# Fitting an antibody to the helical surface of mS42

How do you grip a surface where oily and charged side chains sit side by side? This site on mS42, a small ribosomal subunit protein from Schizosaccharomyces pombe, is mostly helical, and it mixes leucine, isoleucine and aromatic rings with aspartates, lysines and a glutamate. Covering the nonpolar groups is favorable, but it risks stripping water from charges that then need new partners.

The target sequence is: MSFQQRFARALDVGYKNFLSKDAVRNIFAYDNHLRGLVQKECKIHQTPYRVPSDLMVQSASDPARANLFNYSSQLVNHDFFFSGLISPERPSADADLGAINLKPGIDASFGSFGELKSQMVDVGNSVFGDGWLWLVYSPEKSLFSLLCTYNASNAFLWGTGFPKFRTNAIVPLLCVNLWQYAYLDDYGLNGKKMYITKWWDMINWTVVNNRFQATRIESL

The binder is an antibody Fv with a heavy chain (HC) and a light chain (LC), and it starts as: VH: QIQLVQSGSELKKPGASVKVSCKASGYTFTNMMMHWVRQAPGQGLEWIGWINNNTGNPTYAEDFKGRFVFSLDTSVSTAYLQISSLKAEDTAVYFCARDFNVQKGAFDIWGQGTTVTVSS VL: DIQMTQSPSFLSASVGDRVTITCRASQSIESYLAWYQQKPGQPPKLLIYAASSLQSGVPDRFSGSGSGTDYTLTISSLQAEDVAVYYCQQSYRTPYTFGGGTKVEIK

Predicted starting complex, target first:
Amino acid sequence: MSFQQRFARALDVGYKNFLSKDAVRNIFAYDNHLRGLVQKECKIHQTPYRVPSDLMVQSASDPARANLFNYSSQLVNHDFFFSGLISPERPSADADLGAINLKPGIDASFGSFGELKSQMVDVGNSVFGDGWLWLVYSPEKSLFSLLCTYNASNAFLWGTGFPKFRTNAIVPLLCVNLWQYAYLDDYGLNGKKMYITKWWDMINWTVVNNRFQATRIESL
Amino acid sequence: QIQLVQSGSELKKPGASVKVSCKASGYTFTNMMMHWVRQAPGQGLEWIGWINNNTGNPTYAEDFKGRFVFSLDTSVSTAYLQISSLKAEDTAVYFCARDFNVQKGAFDIWGQGTTVTVSS
Amino acid sequence: DIQMTQSPSFLSASVGDRVTITCRASQSIESYLAWYQQKPGQPPKLLIYAASSLQSGVPDRFSGSGSGTDYTLTISSLQAEDVAVYYCQQSYRTPYTFGGGTKVEIK
């Protein structure tokens, strides 16, 4: 199923109280443009075309293919971001079991969900330039924390553009897109704080918890 | 219909113990948090703490650590508040309350309240 | 601990009047605020959560607003059945704390 097919409802109606349908369509048009750039870079470098996550890993240690890394990493980041959002037309009406399961760790790391929100808003708003803000988990420290990455960089490959291999040292659970194209249409240049605040209410904590639980099984 | 039904009023002497029950119906008990709140006569509301109905892990406000103990019987969808070594200042109405969204901490369903009176 | 200061403590108004109750937190609480109505002999009833979200089944004459430290519950047209004590409650940081209450009566 294509990226656009998976989010057809969001492309049709947007995310109520967060992103208009026009803003969503503009982001997805850019995502589609990046997919074209990935195909072009694969031809240039005679790299067999694969899913963006594979291309991201393959190109991460190769300075000659930096464009392939940047484009594929941004596609992976887009997928992670939108996959972490609840549908505005079908919000949870009952218990948030994902949030319930995460609460002990969130409280231990940040004090509360409210304090986590405050930190994500403050840290995200203080990022000067384009990038991503991540909620990550350290199995070694048994703690959640925040991570900023700049430009197309990501938390999947341990905080740099050239990680050597994937480890269980840090696990991304949630991200918010801080590139201007994510918020400019609906919030303006001065509306980044409001954008992050509205995004907070759209987090699908079931998805975040599923990502967390999958890492606990694999940490052996 | 979602509801929380609490046990009946209790008259106790100082030094005794009391166990208040709170039976849930109409929703999946283990998918929620249960909070306890008290209201002394003529006074406002005071948060005692919560218990995670999924894990059984309690958290208490500092002033209630020690004598106040939360517990669960998930087989009958019931939460309990036990207060030991009762004091006159424990005289209050005790409410259980459901937290429908733990990351926002609002209580959408409340029990009817259990009056605990402590007098010599 | 976060202290919640509620005002006024007592309010008397006529049916149809616009009523405003304020709640101030001792620090920013990021809209982690709920409003409850408590009638005599009854448990509290949730009106508003997340500062401005109306709970299902609550009349739309009730509304919440505010941010940071300052929050407001508004009853756009007071009805006879709105006689109650109203409480705000923060859930930003444990211990969760309530305002002192506002008793609303009809003249």

All structures and effects on binding described here come from computational prediction, not from experiments at the bench. Numbering runs sequentially along each chain instead of following an antibody scheme. Binder residues carry HC or LC, and unprefixed residues belong to the target.

In the starting model, HC M33, HC W50 and HC V102 gather around I100 and K103. HC Q103 rests against F113 and W205, and HC K104 pairs with D201. The light chain covers the stretch from S112 to S118 and reaches W200. Each design below is made from the best design so far and compared with it.

## HC N53T

With HC N53T, in CDR-H2, the antibody is predicted to bind more weakly. Neither asparagine nor threonine keeps a contact with the target. Elsewhere, HC V102 gains packing and a backbone hydrogen bond with D96, while HC M32 leaves A95. These shifts do not readily explain the loss, and the replacement is dropped.

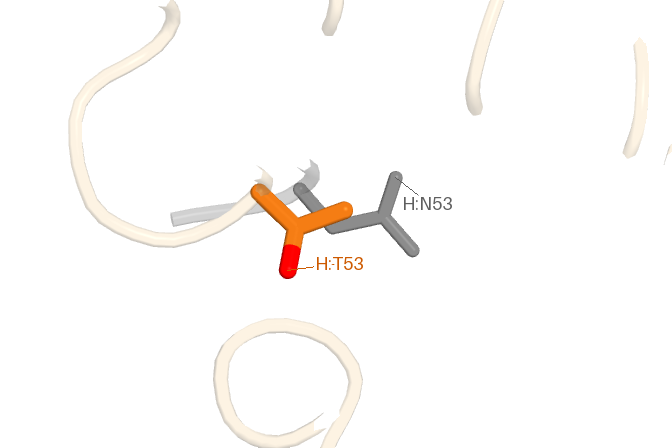
HC N53T has no target residue near enough to draw; in the close-ups, old side chains are gray, new ones orange and target residues blue. Only one of the repeated predictions is pictured each time, with dashes for its possible hydrogen bonds; a bond that most other predictions lack is treated as absent in the text.

## LC Y92Q

LC Y92Q scores far below the starting design. The CDR-L3 tyrosine lies against G114, E115 and S118 and makes a backbone hydrogen bond to S112. With glutamine, the antibody cannot be placed reliably on the target. Glycine leaves room on a helix for a flat ring, so a plausible reading is that flexible glutamine covers this spot poorly. The tyrosine stays.

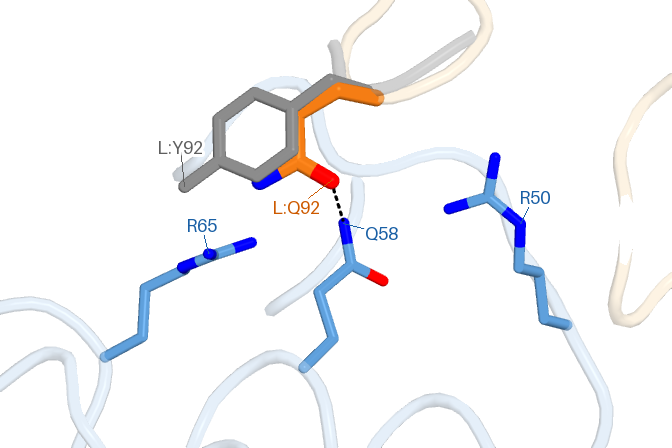
LC Y92Q is shown with target R50, Q58 and R65, the old binder laid onto the new pose.

## HC F100I

Predicted binding is about the same after HC F100I. The CDR-H3 phenylalanine only grazes D94, A95 and D96, and isoleucine makes no lasting contact. HC V102 picks up K103, and HC Q103 meets A99 and hydrogen bonds to D96, but LC Y32 loses its hold on K117 and W200. The gains and losses may cancel, and the starting design remains the best so far.

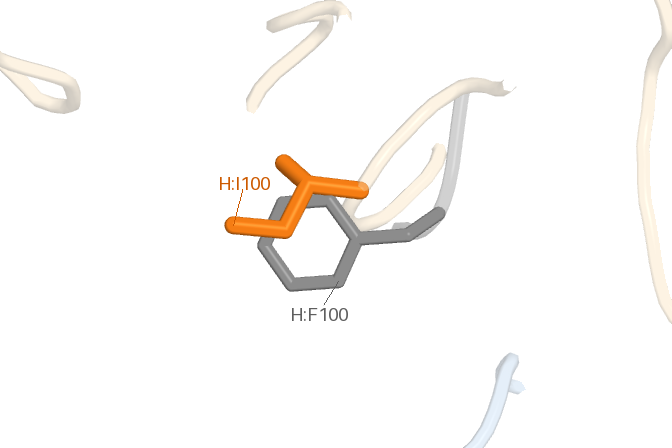
HC F100I is shown with no target residue close enough to draw.

## HC N53S

HC N53S is predicted to bind more tightly and becomes the best design so far. Like the asparagine before it, serine has no stable contact with the target, so contacts do not explain the gain. Since threonine scores lower here, the loop may prefer a small side chain with no branch next to the backbone.

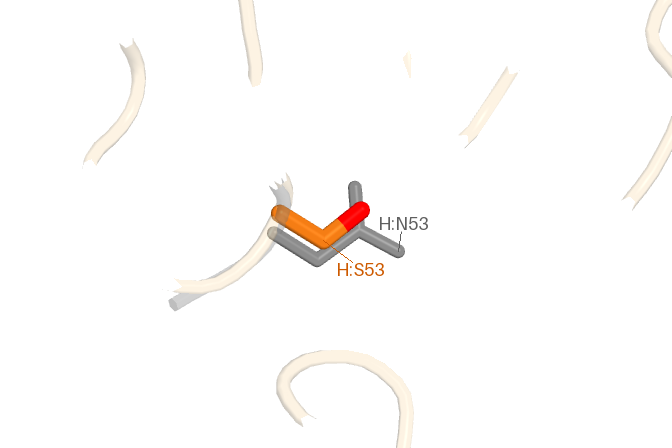
HC N53S appears without target residues, none being within drawing range.

## LC S31R

Adding LC S31R gives a design that scores far below the best so far. This CDR-L1 serine has no regular partner on the target, and with arginine the whole binding arrangement becomes uncertain. Its neighbors LC E30 and LC Y32 both engage K117, so a bulky positive group may be unwelcome near that lysine, although no contact demonstrates this. Serine is retained.

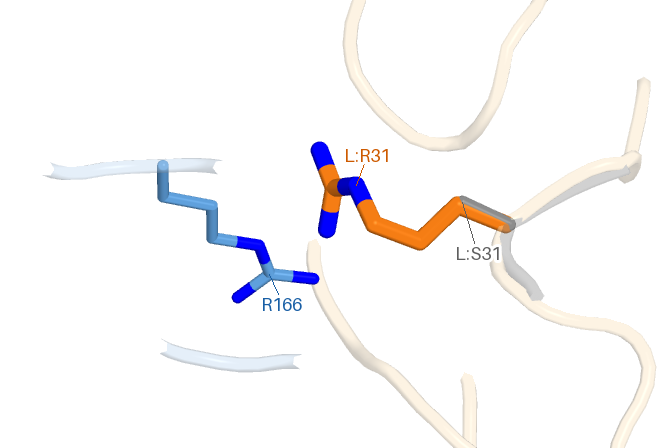
LC S31R is shown with target R166, the old binder superimposed on the new pose.

## HC Q103Y/K104Y

The paired CDR-H3 replacement HC Q103Y/K104Y is predicted to bind much more weakly. It removes both the glutamine lying against F113 and W205 and the lysine forming a salt bridge with D201, and no dependable model of the complex results. Adjacent rings might crowd the site, but this design alone cannot assign the loss to either one. The pair is set aside.

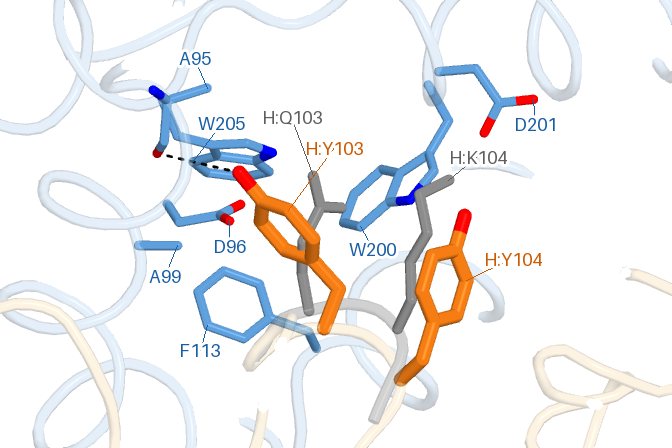
HC Q103Y/K104Y is shown among target residues including D96, F113, W200, D201 and W205.

## LC R93H

LC R93H, in CDR-L3, scores far below the best design so far. Arginine forms a salt bridge with E115, whereas the histidine design has no well-defined placement. Histidine is shorter and mostly uncharged at neutral pH, so it probably lacks the reach and charge to serve that glutamate. Arginine stays.

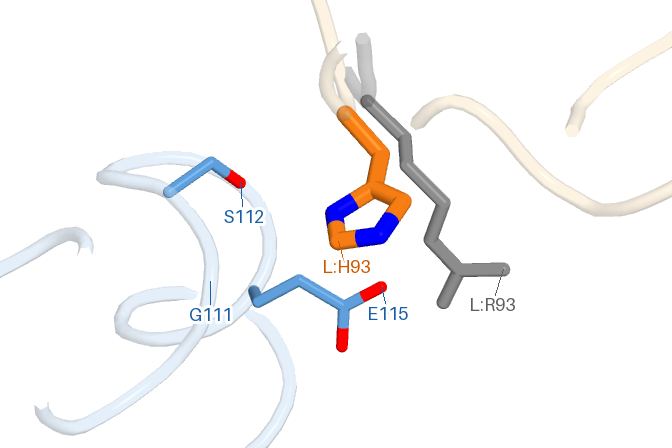
LC R93H is shown with target G111, S112 and E115.

## HC Q103S

With HC Q103S, the antibody is predicted to bind much more tightly, and this replacement is carried forward alongside HC N53S. Serine preserves the contacts that glutamine makes with F113 and W205, and it hydrogen bonds to D96 through both its backbone and its hydroxyl.

Other residues join in. HC V102 gains a backbone hydrogen bond to D96 and touches K103, while HC N54 settles against I100. The shorter side chain likely lets CDR-H3 sit snugly on the helix, where the loop's own backbone can help satisfy the aspartate.

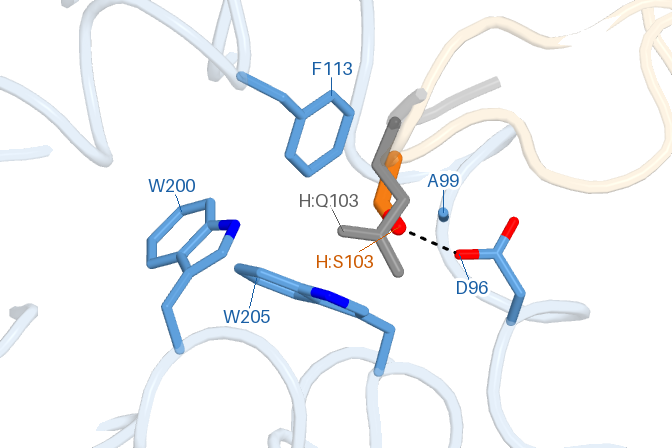
HC Q103S is shown with target D96, A99, F113, W200 and W205.

## HC N31Y/V102Y

HC N31Y/V102Y scores far below the new best design and is not kept. Before the change, HC N31 in CDR-H1 touches L97, and HC V102 nestles among A99, I100 and K103 with its backbone bonded to D96. Afterward, the pose is too uncertain to read. Tyrosine may be too large for the valine's place, but neither replacement is tested alone.

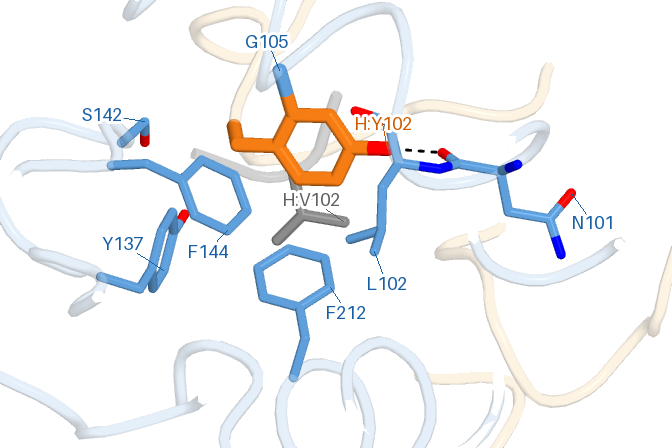
HC V102Y is shown with target residues including N101, L102, Y137 and F144, the old binder laid onto the new pose.

## HC N52R

HC N52R scores about level with the best design so far. The CDR-H2 asparagine leans on I100, while arginine hydrogen bonds to that residue's backbone and extends to P104. LC R93 also adds packing against E115. The new contacts may only repay the cost of ordering a long, flexible side chain, and asparagine remains.

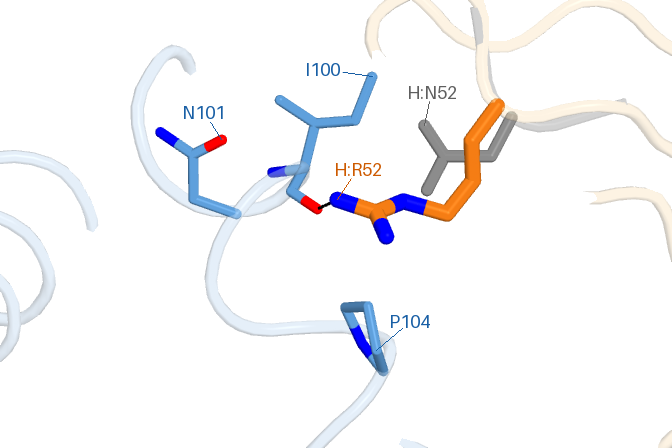
HC N52R is shown with target I100, N101 and P104.

## HC M33E

The CDR-H1 replacement HC M33E is predicted to bind much more weakly. Methionine spans I100 and K103. Glutamate still touches K103, but forms no salt bridge with it and gives up I100. HC N52 and HC N54 also lose I100, and HC V102 loses K103, although HC M32 gains L97.

A nearby lysine does not guarantee that an acid will fit. This position appears to need nonpolar cover for the isoleucine and the lysine's hydrocarbon stem, and methionine is kept.

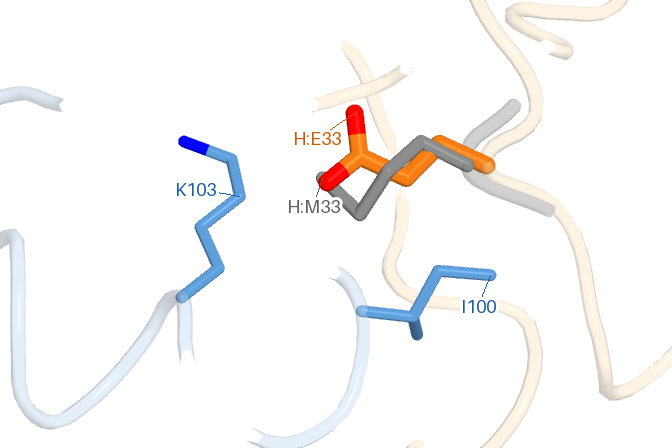
HC M33E is shown with target I100 and K103.

## HC V102T/K104Y

HC V102T/K104Y scores slightly above the best design so far, and both replacements are carried forward. Threonine, close to valine in shape, keeps the backbone hydrogen bond to D96 and the contacts with A99, I100 and K103. Tyrosine exchanges the lysine's salt bridge for hydrogen bonds to K117 and D201, and it lies against W200 and D201.

The visible changes center on the tyrosine, but the small gain belongs to the pair. Since HC Y104 is tolerated here, suspicion for the earlier double-tyrosine loss shifts toward HC Q103Y.

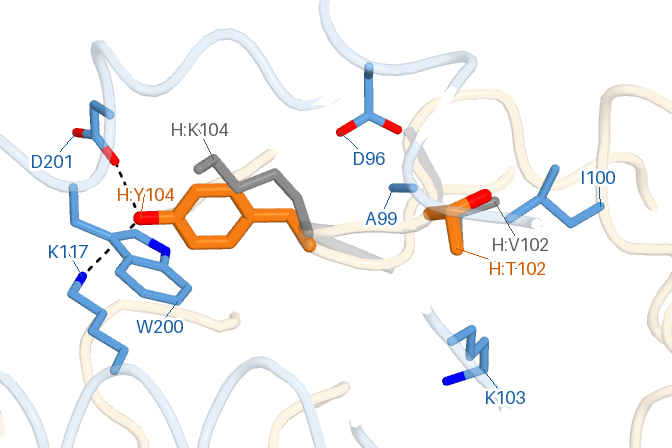
HC V102T/K104Y is shown with target D96, A99, I100, K103, K117, W200 and D201.

## HC S103Y

With HC S103Y, the design is predicted to bind much more weakly. Tyrosine still meets F113 and W205, but the serine's hydrogen bonds to D96 vanish, as does the backbone bond from HC T102. HC N52 and HC N54 stop packing against I100. New contacts, from HC N52 to the I100 backbone and from HC N101 to D96, evidently do not compensate.

Glutamine, serine and tyrosine all reach the same aromatic residues, so the likely difference is how well each lets the loop engage D96. Serine stays.

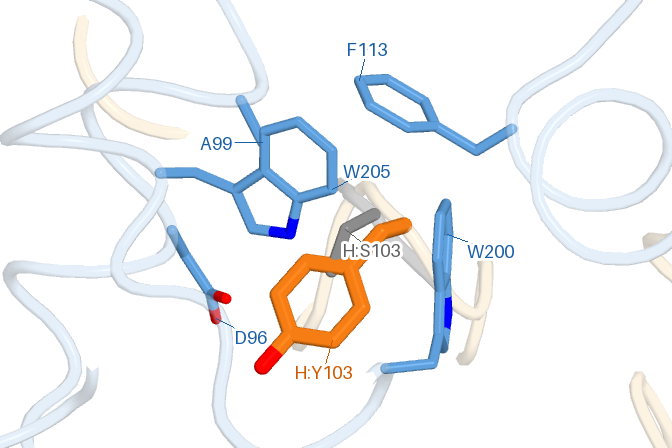
HC S103Y is shown with target D96, A99, F113, W200 and W205.

## HC N31M

HC N31M leaves predicted binding essentially unchanged. Methionine rests on L97 just as asparagine does. LC R93 gains packing against E115, while HC T102 loses it with I100 and HC Y104 with D201. A greasier partner for the leucine seems to bring no net benefit, so asparagine is retained.

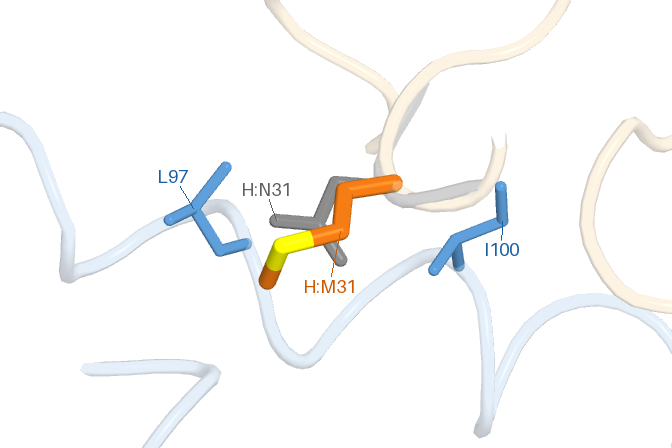
HC N31M is shown with target L97 and I100.

## HC N53S/V102T/Q103S/K104Y

The best design overall carries HC N53S/V102T/Q103S/K104Y with an unchanged light chain. It scores far above the start, and its interface is confidently modelled.

Its sequence is: VH: QIQLVQSGSELKKPGASVKVSCKASGYTFTNMMMHWVRQAPGQGLEWIGWINSNTGNPTYAEDFKGRFVFSLDTSVSTAYLQISSLKAEDTAVYFCARDFNTSYGAFDIWGQGTTVTVSS VL: DIQMTQSPSFLSASVGDRVTITCRASQSIESYLAWYQQKPGQPPKLLIYAASSLQSGVPDRFSGSGSGTDYTLTISSLQAEDVAVYYCQQSYRTPYTFGGGTKVEIK

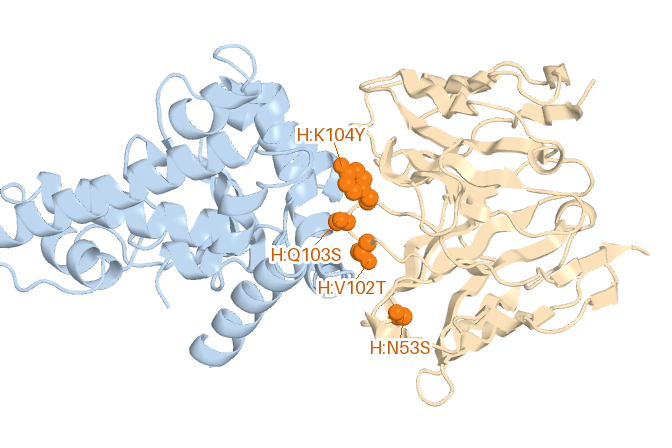
The whole final complex is shown with the target in pale blue, the binder in pale orange and the side chains that differ from the start as orange spheres.

## What this target wants from a binder

The predictions favor a CDR-H3 that hydrogen bonds to D96 while covering F113 and W205. That means a small polar serine at HC 103, beside a compact valine or threonine at HC 102. HC 104 should offer D201 a partner, either lysine or a tyrosine that also reaches K117 and W200.

Around this center, they favor nonpolar methionine at HC 33 against I100 and K103, tyrosine at LC 92 over G114, and positively charged arginine at LC 93 for E115. Serine is preferred at HC 53 despite making no steady contact, while HC 31 and HC 52 allow some variation.

The changes to avoid are a bulky ring at HC 103, tyrosines at HC 31 and HC 102 together, an acid at HC 33, threonine at HC 53, arginine at LC 31, and loss of the CDR-L3 ring or salt bridge.